A phenylalanine on a loop of the YopX protein is the most distinctive residue of the site considered here, and all three complementarity-determining regions (CDRs) of the starting nanobody gather around its ring. Every structure and binding change described below is a computational prediction, not an experimental observation.

Target sequence: MMNIQSNDYIKAAELLKDLEVFIKELNVITKVLDFNIHTDEVNTTYGKYGRGEIIYLLNSHLKDKYGKYIVVGDILSYKGNKYILQFGVNIGFFIENIETFEFDHIPVGFNIEFLSDFVVTGNIYKDRVKKEKNNG

Starting binder sequence: QVQLQESGGGLVQAGGSLRLSCAASGYTSGFRSGGWYRQAPGKEREFVAAIIGEDYTKYADSVKGRFTISRDNAKNTVYLQMNSLKPEDTAVYYCAARDSVENLRTYWGQGTQVTVSS

Predicted structure:
């Protein structure tokens, strides 16, 4: 008997491992402590938040130069260039140049140090006001 | 199926203003990123401005403080407000948009001419 639900849970758990959220009202990014699938709510150190109050940020499980895990929306700096980590269901993780929309896939199975020469300098959700002033 | 249509170009005196619009059709969930680029005769296409995610923006140094990119998600439209125009802003302006992050295709408009007279 094939257990498709068991396989789906494994894949979902791995995708959501170490999930982060942007909390709109607080303008902060924080870790998800747990998730209630029945109420569609997440618990954080800042409290409990629902679907319309947050944006989920998938964790790539890659580390930047300083050991920070890189999540979706993170702005990465490398040799004077800026990139954004993104995720697509049929694409996987990729980085995208902010100015050109050119992109590079992050290969499946690459180790945690694949982007270790990059530095996370912000996130497109948290830093939108500050980055507008510094768009230069 | 995605189509981009620019509008709002034209002839304007130096110091004047124009507002460019880029209307996208064929999107089901709206675009994730949009941008404006320009190409003057005999020059390479250059980046002008981009808007990514909800409201993260970036500008080329040559237009910072004079141009403002914005979007209206209900209309699937990206705007470029161009103030304090200079003759060197004369170019064909192209909009670009990327669908949601479900594919990596970038769509381009056909361009609209902006001419700034001295």
């Amino acid at each position: 008997m094939m257990n498709i639900q068991s396989n789906d849970y494994i894949k979902a758990a791995e995708l959501l491992k170490d999930l982060e959220v942007f909390i709109k009202e607080l303008n902060v990014i924080t870790k998800v402590l747990d998730f209630n699938i029945h109420t569609d709510e997440v618990n954080t150190t800042y409290g409990k938040y629902g679907r319309g109050e947050i944006i989920y940020l998938l964790n790539s499980h890659l580390k930047d130069k300083y050991g920070k895990y890189i999540v979706v929306g993170d702005i990465l700096s490398y040799k004077g260039n800026k990139y954004i980590l993104q995720f697509g269901v049929n694409i996987g993780f990729f980085i995208e140049n902010i100015e050109t929309f050119e992109f590079d896939h992050i290969p499946v199975g690459f180790n945690i140090e694949f982007l270790s020469d990059f530095v996370v300098t912000g996130n497109i959700y948290k830093d939108r006001v500050k980055k507008e002033k510094n768009n230069g | 199926q995605v189509q981009l249509q620019e509008s709002g170009g034209g002839l304007v005196q130096a110091g004047g203003s124009l507002r460019l619009s880029c209307a996208a059709s064929g999107y089901t969930s709206g675009f994730r990123s949009g941008g404006w680029y320009r190409q003057a005769p005999g020059k390479e296409r250059e980046f002008v401005a981009a808007i990514i995610g909800e409201d993260y923006t970036k500008y080329a140094d040559s237009v910072k403080g004079r141009f403002t990119i914005s979007r209206d998600n209900a209309k699937n439209t990206v705007y470029l407000q161009m103030n304090s125009l200079k003759p060197e802003d004369t170019a064909v302006y192209y909009c670009a948009a990327r669908d949601s992050v479900e594919n990596l295709r970038t769509y381009w408009g056909q361009g609209t001419q902006v001419t700034v007279s001295s």

Residues are numbered sequentially along each chain, not by an antibody scheme. The phenylalanine is target Phe101, and it meets binder Ser33, Ala96, Arg98 and Thr106. In CDR2, Ile52 and Tyr56 cover target Ile75, Ile84, Ile98 and Ile124, while in CDR3, Val101 and Leu104 rest on the hydrophobic surface around target Phe94. Salt bridges link binder Asp55, Lys58 and Arg98 to target Arg128, Glu99 and Glu96, respectively. Each trial is compared with the parent sequence, meaning the best design up to that point.

Trial 1 changes binder Lys58 to Glu in CDR2 and Val101 to Pro in CDR3, and the result is far superior by the score. Lys58 pairs with target Glu99, whereas Glu58 pairs with target Lys82, and both lie against target Ile98. Val101 touches target Phe87, Gly88 and Phe94; proline keeps only Phe94, and the neighbouring binder Glu102 takes up Gly88. The new charge pair may be better placed, and proline may stiffen the loop, but the two effects cannot be separated. Both substitutions enter the parent sequence.

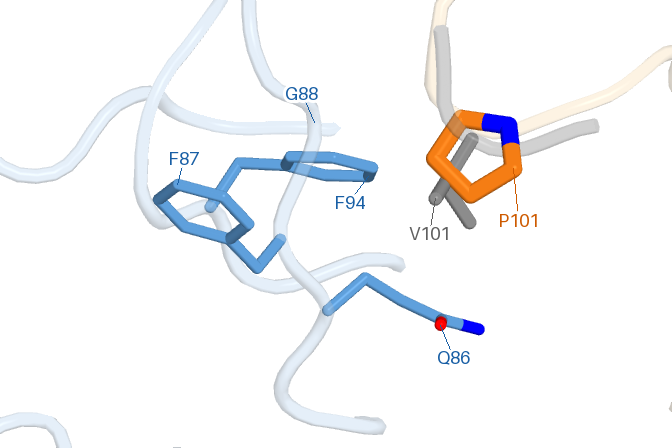
Binder Val101 to Pro is shown with the old side chain in gray, the new one in orange, and target Gln86, Phe87, Gly88 and Phe94 in blue. Throughout, dashed lines are the polar contacts of just the one model drawn; the text counts only contacts that most of the models share.

Trial 2 combines binder Tyr56 to Leu in CDR2 with Leu104 to Phe in CDR3, and is expected to reduce affinity greatly. In the parent sequence, Tyr56 lies against target Ile75, Ile124 and Asp127, and Leu104 against target Ile91, Phe94 and Phe103. The variant cannot be placed reliably on the target, so its contacts are unknown. Losing a ring at one patch or crowding one into the other could be responsible, and neither substitution is kept.

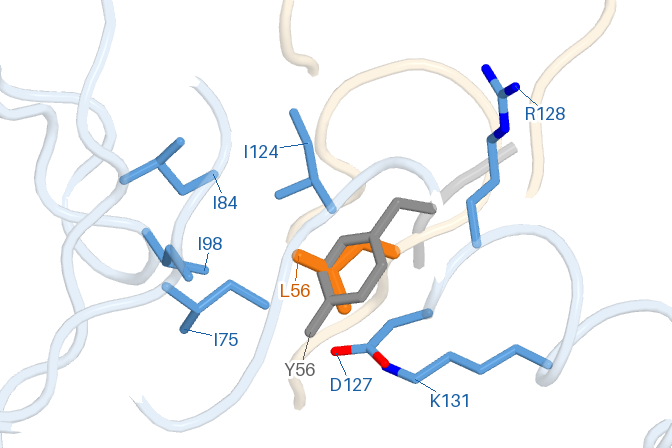
Binder Tyr56 to Leu is shown near target Ile75, Ile84, Ile98, Ile124 and Asp127.

In trial 3, binder Ser33 to Lys in CDR1 and Thr106 to Val in CDR3 leave predicted affinity about the same. Lysine preserves the serine's contact with target Phe101 and adds a salt bridge to target Glu96, along with hydrogen bonds to the target backbone at Asn97, Ile98 and Thr100. Valine settles against the Phe101 ring, which threonine only grazes in the parent sequence. The added contacts bring no net benefit, perhaps because ordering and desolvating a lysine is costly. The parent sequence stands.

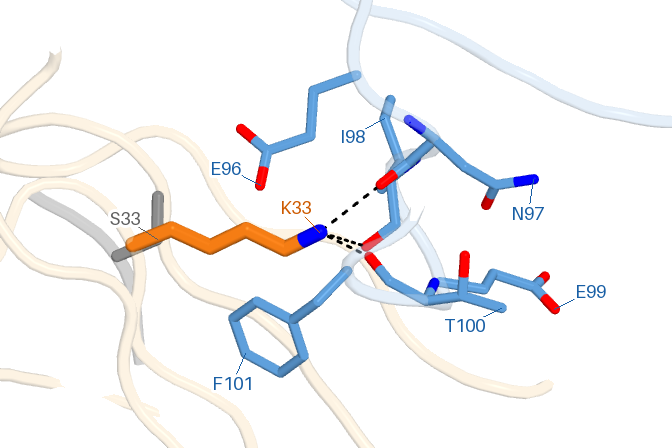
Binder Ser33 to Lys is shown beside the target segment from Glu96 to Phe101.

Trial 4 introduces binder Tyr56 to Met in CDR2 and Glu102 to Phe in CDR3, and is far inferior by the score. No dependable bound structure emerges. Methionine offers the target isoleucines a flexible chain in place of a flat ring. Glu102 touches target Gly88 and Val89 and hydrogen-bonds to the backbone of Val89 and Asn90, a polar setting that may suit phenylalanine poorly. Either substitution could account for the loss, and both are dropped.

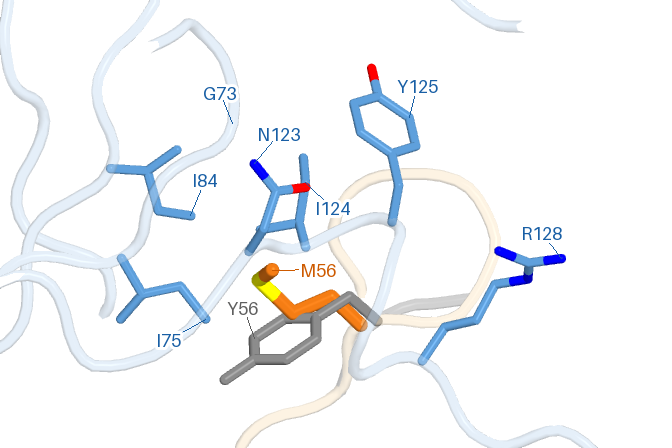
Binder Tyr56 to Met is shown with the variant laid onto the earlier design's pose, near target Ile75, Ile84, Ile124 and Arg128.

Trial 5, binder Gly30 to Asp in CDR1, is expected to reduce affinity. Neither residue makes a lasting contact with the target. Elsewhere, binder Asp55 gains a backbone-to-backbone hydrogen bond with target Val129, and binder Glu58 comes to rest against target Lys82. These gains do not explain the result, although glycine may allow a loop shape that aspartate disfavors. Gly30 stays.

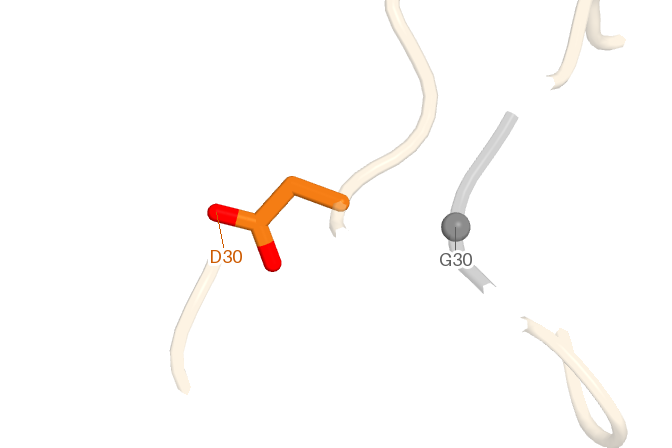
Binder Gly30 to Asp is shown with no target residue close enough to be drawn.

With binder Arg32 to Lys in CDR1 and Tyr56 to His in CDR2, trial 6 is markedly inferior by the score. Arg32 forms a salt bridge with target Glu96, but lysine, despite carrying the same charge, finds no stable partner. Histidine still meets target Ile75 and Ile124 but no longer reaches Asp127. Reach and shape may therefore matter beyond charge or aromatic character, though the share due to each substitution is unknown. Neither is carried forward.

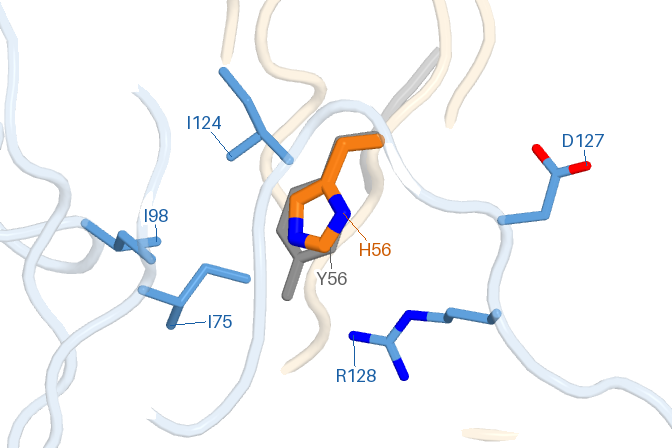
Binder Tyr56 to His is shown among target Ile75, Ile98, Ile124, Asp127 and Arg128.

Trial 7 pairs binder Arg32 to Lys with Pro101 to Asn, a combination expected to reduce affinity. The salt bridge to target Glu96 again disappears, and lysine merely brushes target Gln86. In CDR3, asparagine gives up the proline's contact with target Phe94 and establishes no other, plausibly because a polar amide is a poorer partner for an aromatic face. Either loss may contribute, and the parent sequence is unchanged.

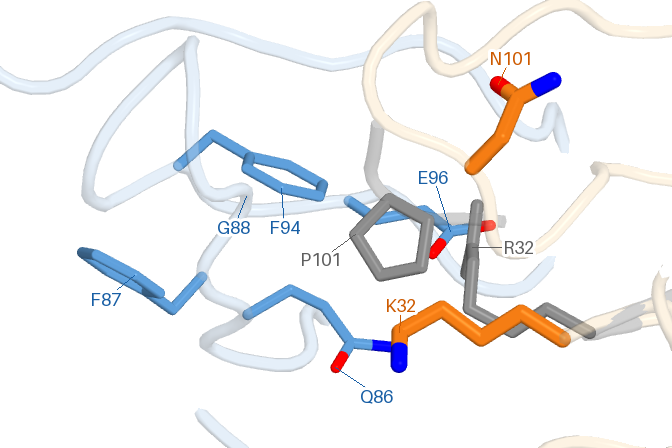
Binder Arg32 to Lys and Pro101 to Asn are shown with target Gln86, Phe87, Gly88, Phe94 and Glu96.

Trial 8 makes binder Tyr56 to Leu alone, and the variant is far inferior by the score. The parent's contacts with target Ile75, Ile124 and Asp127 give way to an uncertain binding geometry. This substitution is thus sufficient for a loss like that of trial 2, which leaves the effect of Leu104 to Phe unresolved. Hydrophobicity alone apparently cannot replace the broad tyrosine ring, and Tyr56 is retained.

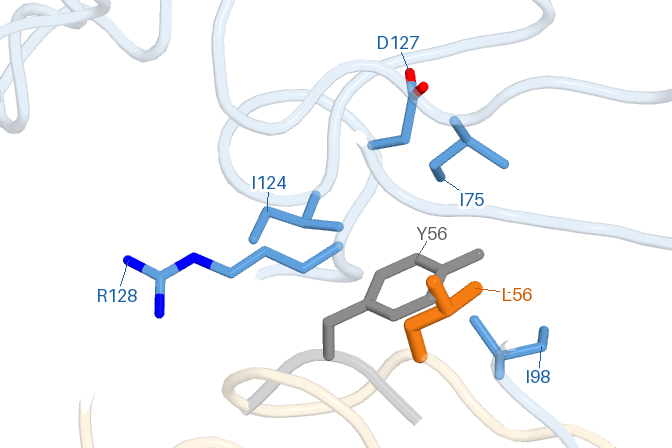
Binder Tyr56 to Leu is shown with target Ile75, Ile98, Ile124, Asp127 and Arg128.

In trial 9, binder Ser33 to Pro and Pro101 to Thr yield a design that is inferior by the score. Proline in CDR1 loses the serine's contact with target Phe101. Threonine in CDR3 leaves target Phe94 and only skims target Val89, Asn90 and Ile91. Binder Ser100 takes over at Phe94, while binder Glu102 loses its contacts with target Gly88 and Val89, including the hydrogen bond to the latter. This suggests a shift of CDR3, although either substitution could carry the cost. Both are discarded.

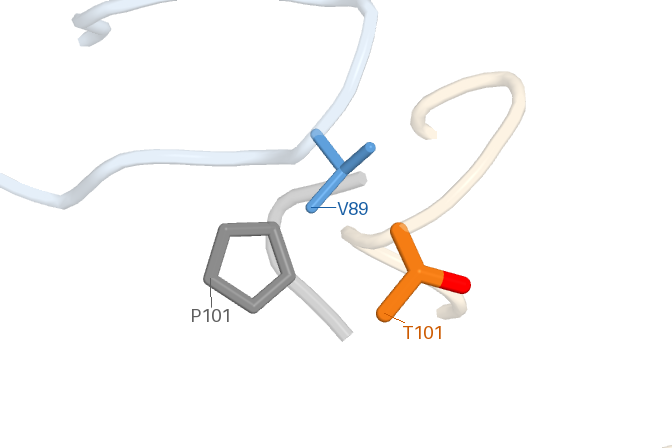
Binder Pro101 to Thr is shown near target Val89, with the old binder laid onto the new pose.

Trial 10 changes binder Glu102 to Asn in CDR3 and is expected to enhance affinity. Asparagine still lies against target Val89 and hydrogen-bonds to its backbone, but it lacks the glutamate's contacts with target Gly88 and Asn90. The contacts alone do not explain the gain. A short, neutral amide may engage this stretch of backbone at a lower desolvation cost than a carboxylate. Asn102 joins the parent sequence.

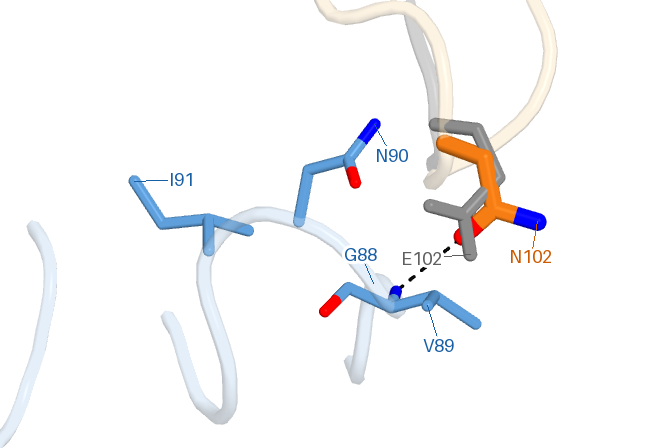
Binder Glu102 to Asn is shown beside target Gly88, Val89, Asn90 and Ile91.

Trial 11, with binder Gly34 to Arg in CDR1 and Asp55 to Thr in CDR2, is inferior by the score. Gly34 lightly touches target Phe101, whereas arginine makes no persistent contact, and binder framework residue Tyr37 loses its hydrogen bond to the Phe101 backbone. Threonine stays against target Arg128 but cannot form the aspartate's salt bridge. The missing charge pair and the disturbance near Phe101 are both plausible causes, and neither substitution is adopted.

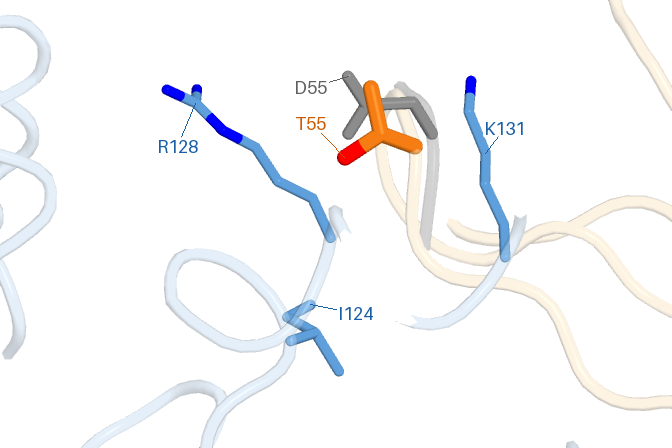
Binder Asp55 to Thr is shown with target Ile124, Arg128 and Lys131.

In trial 12, binder Gly34 to Pro is expected to reduce affinity. The glancing contact with target Phe101 is lost, as is the hydrogen bond from binder Tyr37 to that residue's backbone. Binder Arg98 trades its hydrogen bonds to the backbone of target Asn97 and Thr100 for one to Phe101, and binder Leu104 gains contact with target Phe103. Since the Tyr37 bond is absent with both arginine and proline, a side chain at position 34 may disturb the fit around this target loop. Glycine remains.

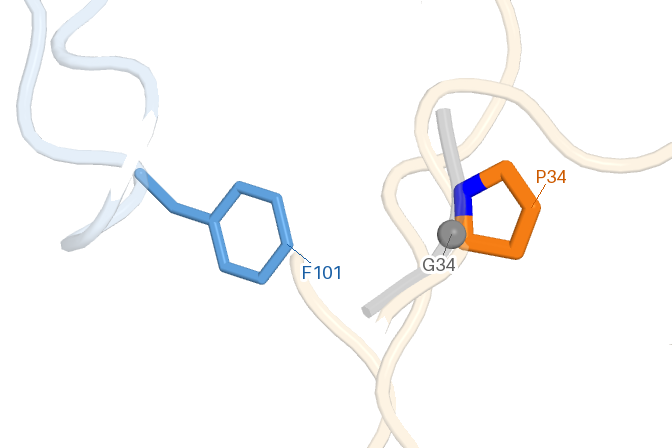
Binder Gly34 to Pro is shown next to target Phe101.

Trial 13 changes binder Tyr56 to Ala, giving a variant that is greatly inferior by the score. A methyl group is unlikely to span target Ile75, Ile124 and Asp127 as tyrosine does, and no reliable complex is predicted. Together with trial 8, this suggests that the tyrosine anchors CDR2. The substitution is not kept.

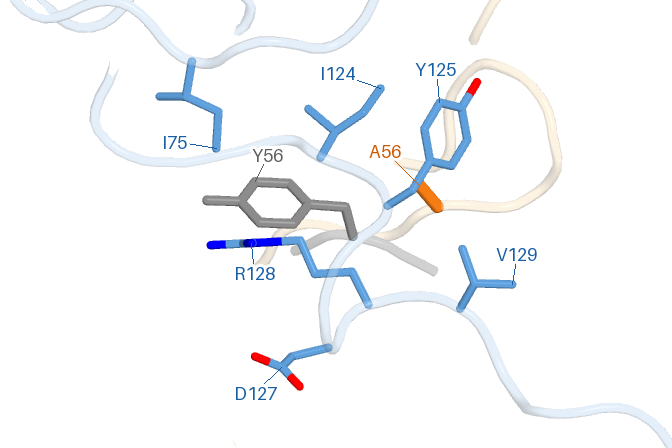
Binder Tyr56 to Ala is shown near target Ile75, Ile124, Asp127 and Arg128.

Trial 14, binder Leu104 to Val in CDR3, is about equivalent by the score. Valine meets the same target residues as leucine, namely Ile91, Phe94 and His105, so this patch appears to accept a smaller aliphatic group. Elsewhere, binder Glu58 comes close to the like charge of target Glu99, with no evident net penalty. The parent sequence keeps Leu104.

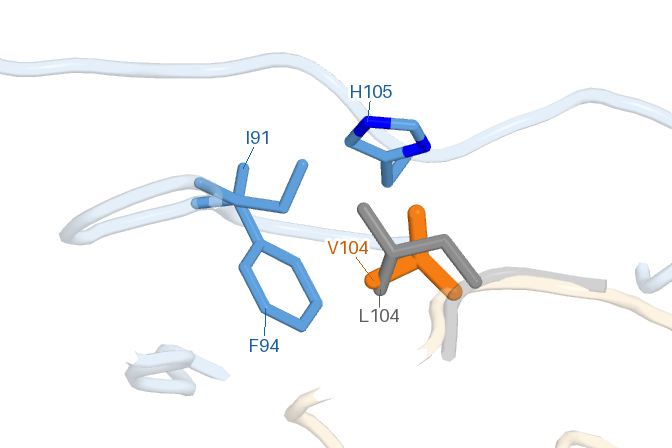
Binder Leu104 to Val is shown with target Ile91, Phe94 and His105.

Trial 15 introduces binder Ala96 to Leu and Arg98 to Ile, both in CDR3, and is expected to reduce affinity sharply. Both original residues lie against target Phe101, and Arg98 also forms a salt bridge with target Glu96 and hydrogen bonds to the backbone of Asn97 and Thr100. The variant has no well-defined position on the target. An isoleucine side chain can make none of these polar interactions, and leucine may crowd the ring, but neither effect is isolated. Both substitutions are set aside.

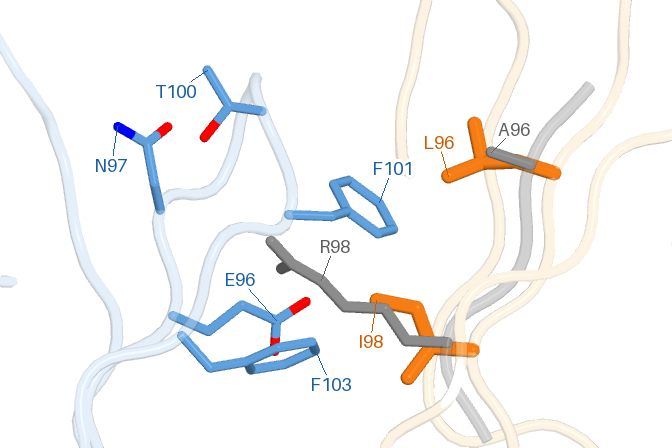
Binder Arg98 to Ile and Ala96 to Leu are shown with target Glu96, Asn97, Thr100, Phe101 and Phe103.

In trial 16, binder Tyr56 to Met and Pro101 to Gln give a design far inferior by the score. The substitutions remove the ring that covers target Ile75, Ile124 and Asp127, and the proline that meets target Phe94. The predicted complex is too uncertain to show what replaces them. Earlier trials make loss of the tyrosine a likely cause, though glutamine may contribute. The parent sequence is retained.

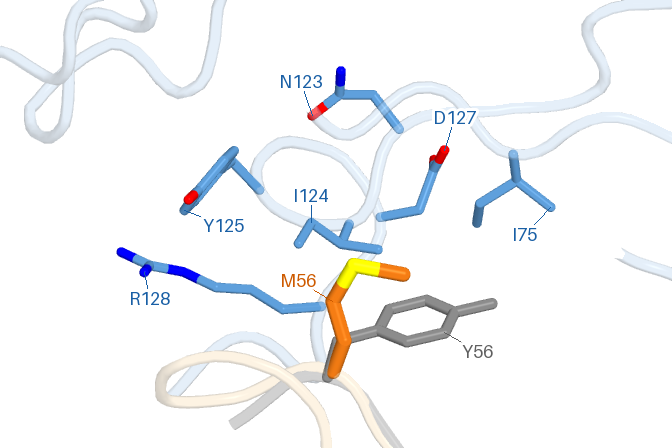
Binder Tyr56 to Met is shown near target Ile75, Ile124, Asp127 and Arg128, with the variant laid onto the earlier design's pose.

The best design overall is that of trial 10, which carries binder Lys58 to Glu, Val101 to Pro and Glu102 to Asn. It is far superior to the starting design by the score, and its interface is predicted with confidence.

Final binder sequence: QVQLQESGGGLVQAGGSLRLSCAASGYTSGFRSGGWYRQAPGKEREFVAAIIGEDYTEYADSVKGRFTISRDNAKNTVYLQMNSLKPEDTAVYYCAARDSPNNLRTYWGQGTQVTVSS

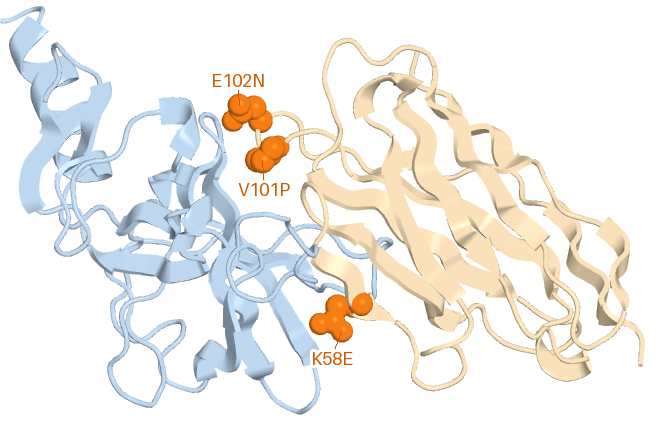
The whole final complex is shown with the target in pale blue, the binder in pale orange, and the side chains that differ from the start as orange spheres.

The predictions most clearly favor tyrosine at binder position 56, lying across target Ile75, Ile124 and Asp127. Leucine or alanine alone is expected to reduce affinity greatly, and the paired variants containing methionine or histidine fare similarly. Around target Phe101, the favored arrangement has small binder residues, Gly34 and Ala96, with Tyr37 and Arg98 hydrogen-bonding to the target backbone. The favored charges are binder Arg32 and Arg98 at target Glu96, binder Asp55 at target Arg128, and binder Glu58 at target Lys82, although the evidence for these and for Ala96 comes only from paired substitutions.

Near target Phe94 and Val89, the predictions favor proline at binder position 101, also never tested alone, neutral asparagine over glutamate at 102, and an aliphatic leucine or valine at 104. They argue against replacing binder Tyr56, putting aspartate at position 30 or proline at 34, and giving up salt bridges without a replacement. Added contacts are not in themselves expected to enhance affinity.